The target was a bacterial HPt domain-containing protein.

Target sequence: MLKGPPSESGRFRKRKPASDTGNKIRPINFERAITVFDGDETFLRKLLKDFLKNAEGQIQNIRQGISDKNPEIVWREAHSVKGSAMNLTANNLSDLAFELEKIGKSGILEGSAEVLEKLETAFYCLKTYVKDKFEEPKKRGADHENPDCR

Starting nanobody, numbered sequentially along the chain: QVQLVESGGSLVQPGGSLRLSCAASGRTSDIPVMGWFRQAPGKEREFVAAIIGFSDVANYADSAKGRFTLSRDNTKNTVYLQMNSLKPDDTAVYYCAAGAGIFSLRKPGGYDYWGQGTQVTVSS

In silico complex, binder last:
Amino acid sequence: MLKGPPSESGRFRKRKPASDTGNKIRPINFERAITVFDGDETFLRKLLKDFLKNAEGQIQNIRQGISDKNPEIVWREAHSVKGSAMNLTANNLSDLAFELEKIGKSGILEGSAEVLEKLETAFYCLKTYVKDKFEEPKKRGADHENPDCR
Amino acid sequence: QVQLVESGGSLVQPGGSLRLSCAASGRTSDIPVMGWFRQAPGKEREFVAAIIGFSDVANYADSAKGRFTLSRDNTKNTVYLQMNSLKPDDTAVYYCAAGAGIFSLRKPGGYDYWGQGTQVTVSS
Repeated sequence: MLKGPPSESGRFRKRKPASDTGNKIRPINFERAITVFDGDETFLRKLLKDFLKNAEGQIQNIRQGISDKNPEIVWREAHSVKGSAMNLTANNLSDLAFELEKIGKSGILEGSAEVLEKLETAFYCLKTYVKDKFEEPKKRGADHENPDCR
Repeated sequence: QVQLVESGGSLVQPGGSLRLSCAASGRTSDIPVMGWFRQAPGKEREFVAAIIGFSDVANYADSAKGRFTLSRDNTKNTVYLQMNSLKPDDTAVYYCAAGAGIFSLRKPGGYDYWGQGTQVTVSS
């Protein structure tokens, strides 16, 4: 009869296996960003706007690279997205970009379309999150539907 | 794998201006942040300004705001620190640094690469 005497490992748990989703469905840790930069929303807004513009172009290049069967373009652009997303703690976006980077470096693009679709969804969710935080002019209307953002 | 070379340090009078340059070479494609720090005699190295690799926006220390402007030449992997209205308190060795993450850009320990430094002296 043993029921749970060995469940006393929480005291020295250095790393929890569960993913770091402490921000629930937030694509980046906005509160940490505001704290680190002393509430400077003007700086953070510009930084995020530039990131989104650059990443959107890079993701389009990845899509084109897959269509053109060009693995080098895929891993090069994905590497760049991974780096900038990781810097902003957009971890889901960064992880998906890393998957595409690995696929591109393998030279074999099988499976890349599925990962790209996930990357595009994560990017759309991040873009929407940032716009809602900063109240952009009305952009909703008849645009495409919002995907489920977790 | 990244080399940083500062230039432009000089002696100037109070109220004067000076432009520092930092050229990066080597494997520069993965540099997310470039910044400037300074160290006066007997003091710790302190943050001055940093610019993020995917953006032209810069973050400044309070002592630099309104007087210093950090910019980048995207084609040369070079950043420039324009320093105006210089004061004797700005006297220091100015160091270029590269490689920090965005959330550690104000901390010297966050940077992987450093230049040799260039002396700025503001004196009558």

All structures here were modelled, and every binding outcome is a prediction drawn from those models, not a measurement.

## Variant 1: position 103

With arginine in place of Phe103 in the binder's CDR3, computed binding went up. The phenylalanine had lain against the target's Arg32, Ala33, Val36, Phe37, Leu88 and Thr89, whereas arginine only grazed Val36. The binder's Leu105 gained contact with target Phe43, while its Val57 left target Leu47 and its Ile102 left target Leu88. So much lost packing does not readily explain a gain, but this variant became the incumbent.

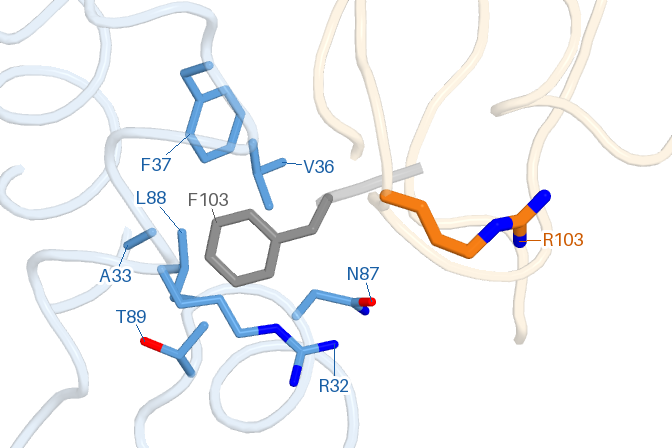
Arginine (orange) in place of Phe103 (gray), with target residues in blue, including Val36, Phe37 and Leu88. Each close-up shows one of several predicted models, with close polar atoms joined by dashes; the discussion ignores those that don't recur across predictions.

## Variant 2: position 102

Tyrosine in place of Ile102, also in CDR3, scored below the incumbent. Isoleucine had packed against the target's Val36, Phe37 and Asn87, with a backbone hydrogen bond to Asn87. Tyrosine reached target Leu47 and Leu88 but gave up Val36 and that bond. The bulky ring may have shifted the loop, and the binder's Pro32 and Leu105 also lost packing.

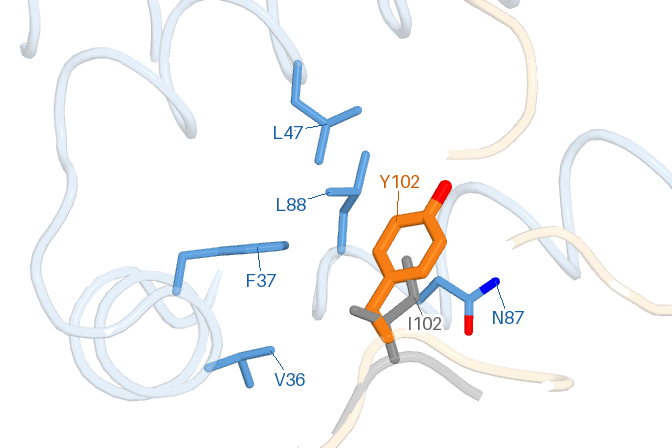
Tyrosine in place of Ile102, with target Val36, Phe37, Leu47, Asn87 and Leu88.

## Variant 3: position 102

Valine in place of Ile102 brought a predicted loss. It touched the same target residues, yet the backbone bond to Asn87 disappeared, along with packing by the binder's Pro32, Ile52 and Leu105. A side chain just one carbon shorter may have seated the loop less well.

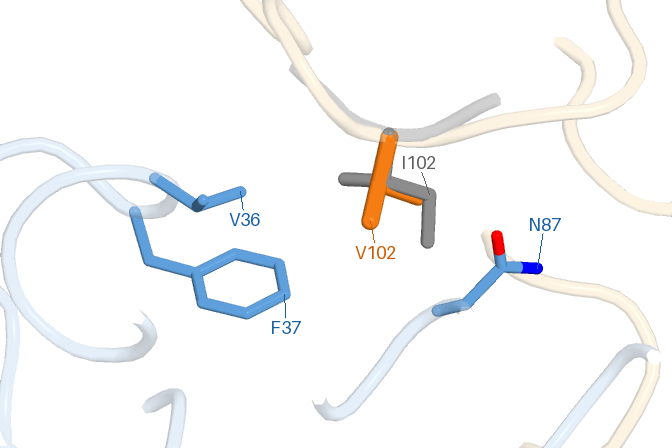
Valine in place of Ile102, with target Val36, Phe37 and Asn87.

## Variant 4: position 101

The variant with isoleucine in place of Gly101 in CDR3 was predicted to bind more tightly. Glycine had only brushed the target's Asn87, and isoleucine did little more, brushing Met86 as well. Farther along, the binder's Arg106 gained a backbone hydrogen bond to target Asp38. Replacing a flexible glycine with a branched residue may have steadied the loop. The incumbent now carried Ile101 and Arg103.

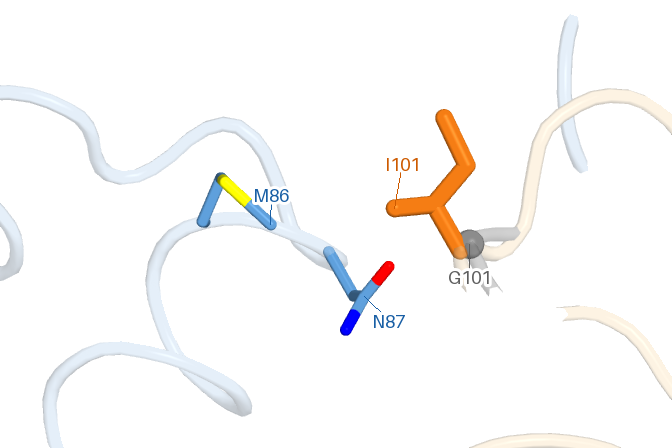
Isoleucine in place of Gly101, with target Met86 and Asn87.

## Variant 5: position 59

Computed binding fell sharply with phenylalanine in place of Asn59 in CDR2. Asparagine had hydrogen-bonded to Asp40, in a target loop, and packed on target Phe43. The ring touched both but could not form that bond. The binder's Leu105 also lost its backbone bond to target Val36 and its packing on Phe43, suggesting that the bulk disturbed CDR3. A new salt bridge from binder Arg106 to target Asp38 did not compensate.

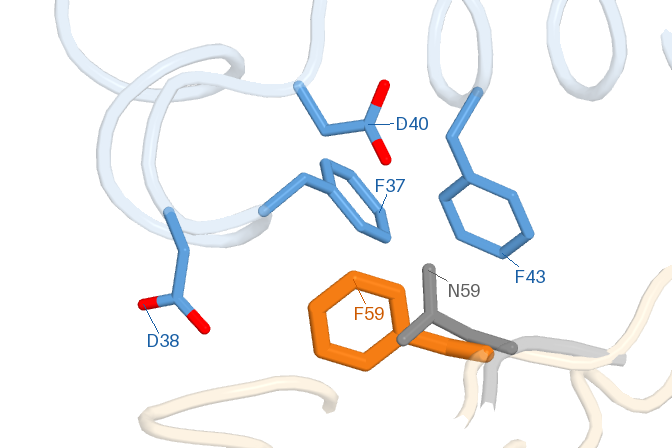
Phenylalanine in place of Asn59, with target Phe37, Asp38, Asp40 and Phe43.

## Variant 6: position 54

Leucine in place of Phe54 in CDR2 produced a large predicted loss. The ring had nestled among the target's helical residues Leu47, Phe51, Ser84 and Leu88, while its backbone hydrogen-bonded to target Asn54. Leucine kept only glancing contact with the target's Asn54, Gln58 and Ser80. In this model, being hydrophobic was not enough to hold the largely nonpolar patch.

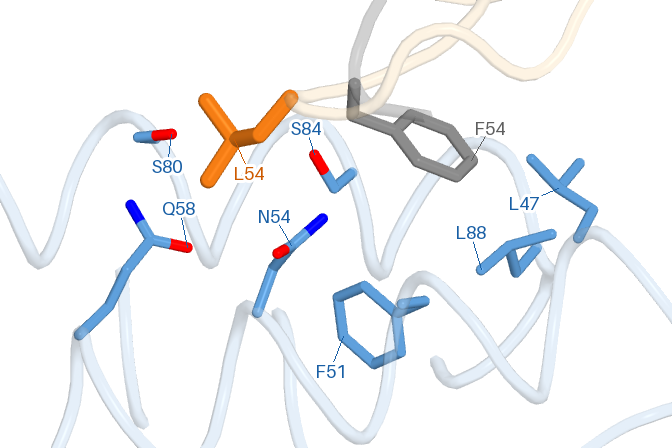
Leucine in place of Phe54, with target Leu47, Phe51, Asn54, Ser84 and Leu88 among the residues drawn.

## Variant 7: position 54

Serine in place of Phe54 scored far below the incumbent. Small and polar, it merely grazed target Asn54 and replaced none of the ring's packing, which probably drove the loss. Hydrogen bonds from binder Asp30 to target His79 and from binder Arg106 to target Asp38 also vanished.

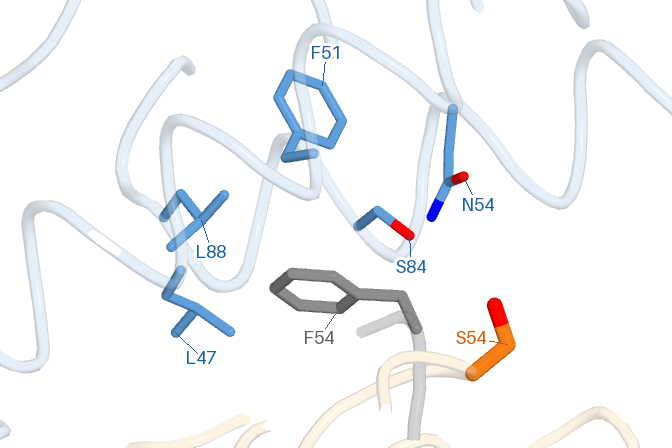
Serine in place of Phe54, with target Leu47, Phe51, Asn54, Ser84 and Leu88.

## Variant 8: position 59

With tryptophan in place of Asn59, the binder was predicted to bind more weakly. Tryptophan kept a hydrogen bond to target Asp40 and packed on the target's Phe37, Asp38 and Phe43. As with phenylalanine, however, binder Leu105 lost its hold on target Val36 and Phe43. Both rings seemed to crowd CDR3, and the retained bond may explain why tryptophan cost less.

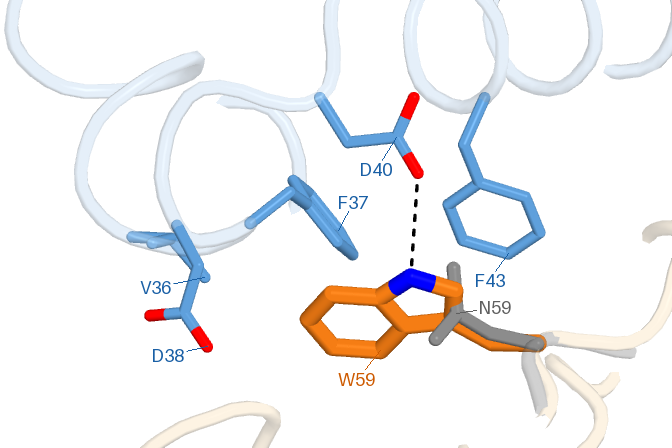
Tryptophan in place of Asn59, with target Val36, Phe37, Asp38, Asp40 and Phe43.

## Variant 9: position 30

Computed binding went down with leucine in place of Asp30 in CDR1. The aspartate had hydrogen-bonded to target His79, which a hydrocarbon side chain cannot do, and leucine found no stable contact. The binder's nearby Pro32 also came away from target Asn87, so the polar link may have helped position CDR1.

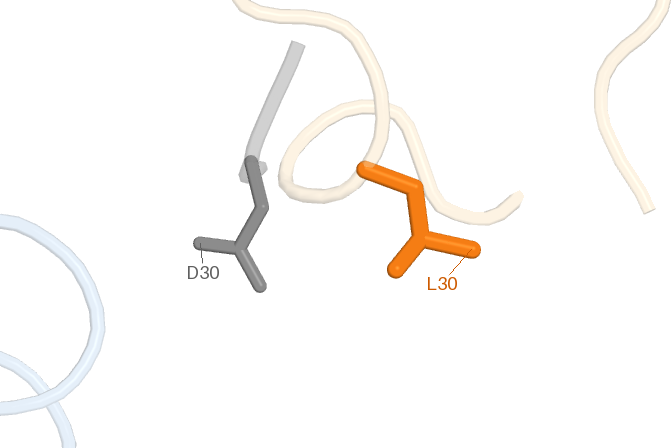
Leucine in place of Asp30, with the old binder laid onto the new pose and no target residue close enough to draw.

## Variant 10: position 55

Proline in place of Ser55 in CDR2 led to a steep predicted loss. Both residues packed on target Asp50. Elsewhere, binder Pro32 left target Asn87 and binder Ser104 gained a hydrogen bond to target Asp38. These changes hardly explain the size of the drop, though proline's rigid backbone may have strained the turn carrying binder Phe54.

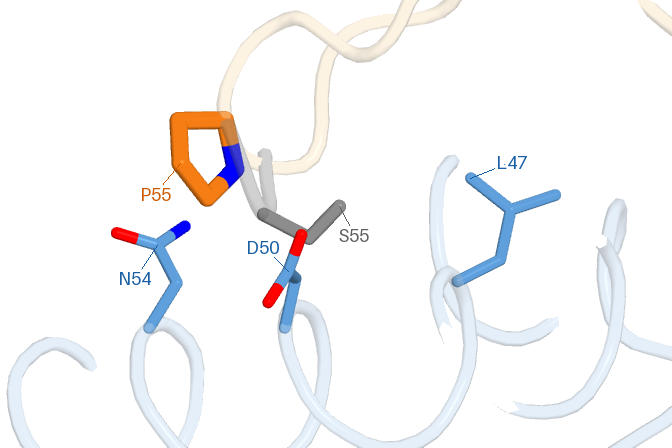
Proline in place of Ser55, with target Leu47, Asp50 and Asn54.

## Variant 11: position 54

A variant with methionine in place of Phe54 was predicted to bind much more weakly. Methionine preserved the backbone bond to target Asn54 and packing on target Phe51 and Ser84, but missed Leu47 and Leu88. A slim, flexible chain apparently could not substitute for the broad ring. Binder Arg106 also traded its backbone bond to target Asp38 for a salt bridge.

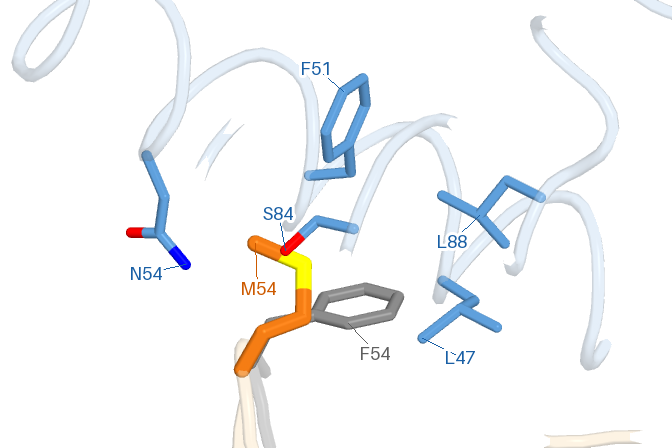
Methionine in place of Phe54, with target Leu47, Phe51, Asn54, Ser84 and Leu88.

## Variant 12: position 102

Histidine in place of Ile102 sent computed binding far down. It only skimmed target Val36, losing the packing on Phe37 and Asn87 and the backbone bond to Asn87. Binder Asp30 lost its bond to target His79 too. A polar ring was probably a poor match for the greasy surface of the target's Val36 and Phe37.

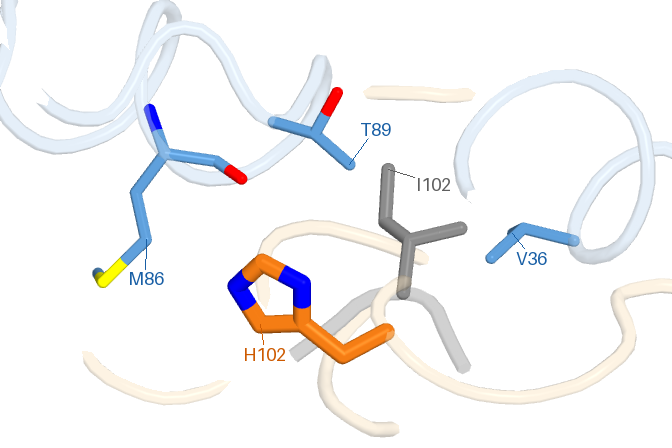
Histidine in place of Ile102, with the old binder laid onto the new pose beside target Val36, Met86 and Thr89.

## Variant 13: position 102

The swap to leucine in place of Ile102 scored below the incumbent. Leucine retained contact with target Val36 and the backbone bond to target Asn87, but no longer packed on Phe37 or Asn87. The bond alone was therefore not enough. Of the residues tried here, only isoleucine combined it with packing on Phe37, which suggests that its length and branching both mattered.

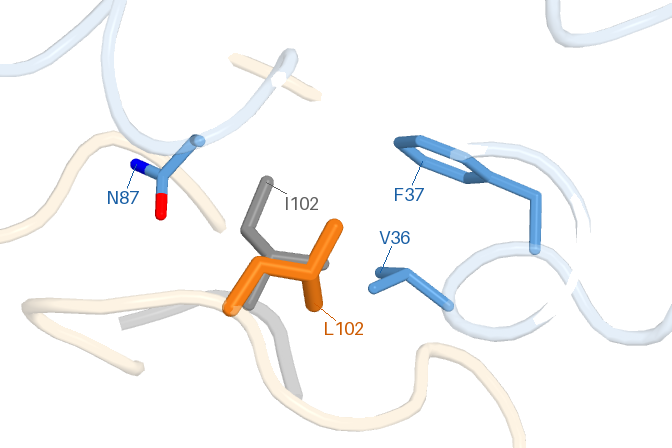
Leucine in place of Ile102, with target Val36, Phe37 and Asn87.

## Variant 14: position 57

A large predicted loss followed from proline in place of Val57 in CDR2. Valine had rested on the target's Phe43 and Lys46, and proline kept only Lys46. The binder's Ile52 also slipped off target Phe43, onto Phe37. Proline may have distorted the CDR2 backbone, and new contacts from binder Ala100 and Ile101 did not offset the cost.

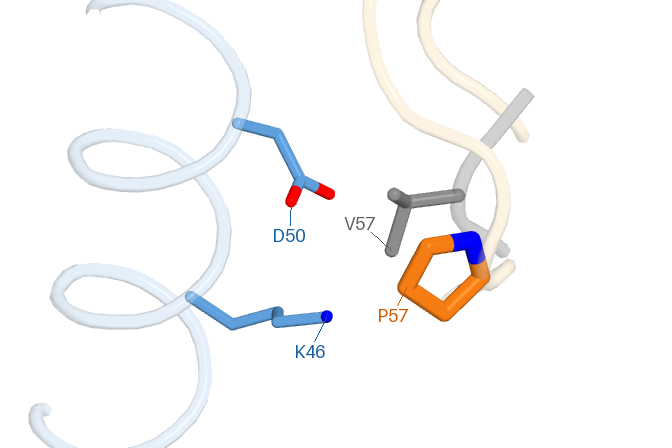
Proline in place of Val57, with the old binder laid onto the new pose beside target Lys46 and Asp50.

## Variant 15: position 57

Alanine in place of Val57 scored above the incumbent. It packed on the target's Phe43 and Lys46 just as valine had, and nothing changed elsewhere, so the contacts left the gain unexplained. Possibly a methyl group fitted more easily against this helix without proline's backbone constraint. Ala57 joined Ile101 and Arg103 in the incumbent.

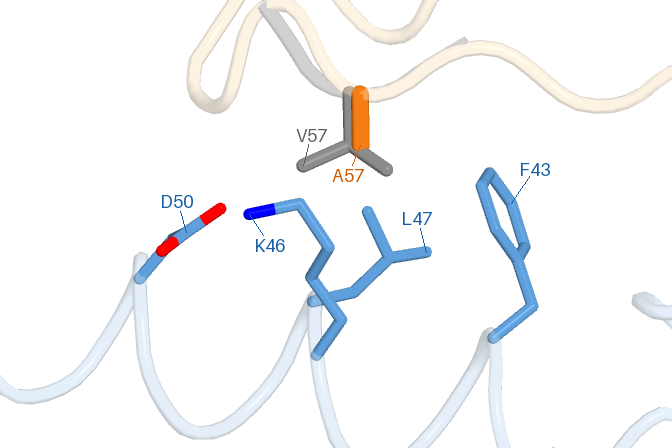
Alanine in place of Val57, with target Phe43, Lys46, Leu47 and Asp50.

## Variant 16: position 54

Leucine in place of Phe54, now alongside Ala57, lowered computed binding, though less steeply than before. This time it stayed on the target's Phe51, Ser84 and Leu88, kept the backbone bond to target Asn54 and touched Asp50. It still missed target Leu47, as had every replacement here, suggesting that the ring's reach across the patch mattered. Phe54 was retained.

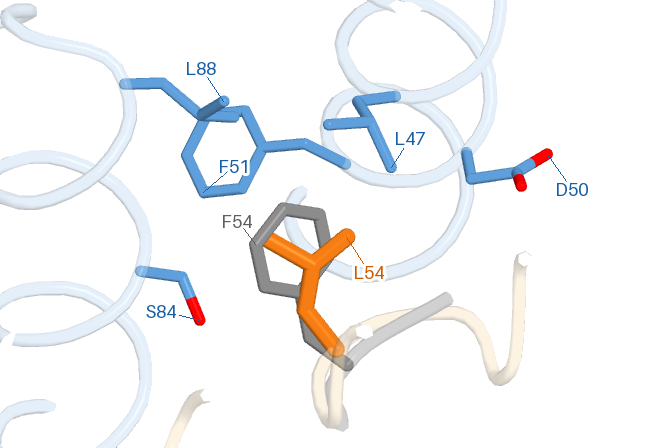
Leucine in place of Phe54, with target Leu47, Asp50, Phe51, Ser84 and Leu88.

## The resulting design

The best design carried alanine in place of Val57, isoleucine in place of Gly101 and arginine in place of Phe103. It was predicted to bind far more tightly than the starting nanobody, and its interface was modelled with confidence.

Final sequence: QVQLVESGGSLVQPGGSLRLSCAASGRTSDIPVMGWFRQAPGKEREFVAAIIGFSDAANYADSAKGRFTLSRDNTKNTVYLQMNSLKPDDTAVYYCAAGAIIRSLRKPGGYDYWGQGTQVTVSS

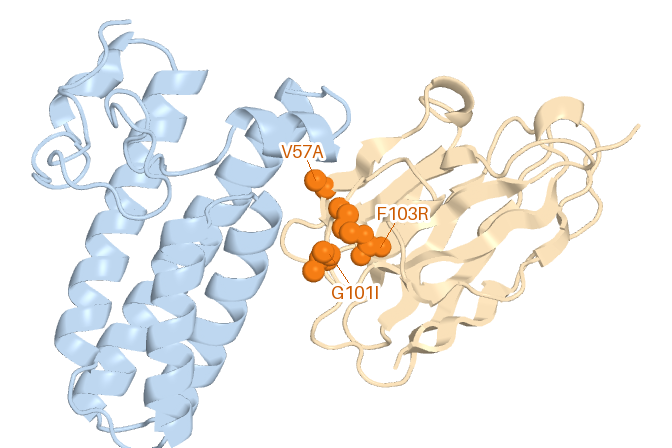
The whole final complex, with the target pale blue, the binder pale orange and the side chains that differ from the start as orange spheres.

## What this target wants

The predictions favored two hydrophobic anchors on the binder. One was phenylalanine at 54, spanning the target's Leu47, Phe51, Ser84 and Leu88, with a backbone bond to Asn54. The other was isoleucine at 102, against target Phe37 and backbone-bonded to Asn87. Binder Ile52 and Leu105 added packing around target Phe43, and Pro32 rested on target Asn87.

Around these, the models favored keeping compact polar residues: binder Asp30 for target His79, Ser55 for target Asp50, and Asn59 for target Asp40. The backbone of binder Leu105 and Arg106 supplied further bonds to target Val36 and Asp38. Alanine was preferred at binder position 57, isoleucine at 101 and arginine at 103, although none of these gains came from more extensive packing by the new side chain.

The predictions argued against proline at binder positions 55 and 57, large rings at 59, leucine at 30, and every replacement tried at either anchor, even chemically similar ones.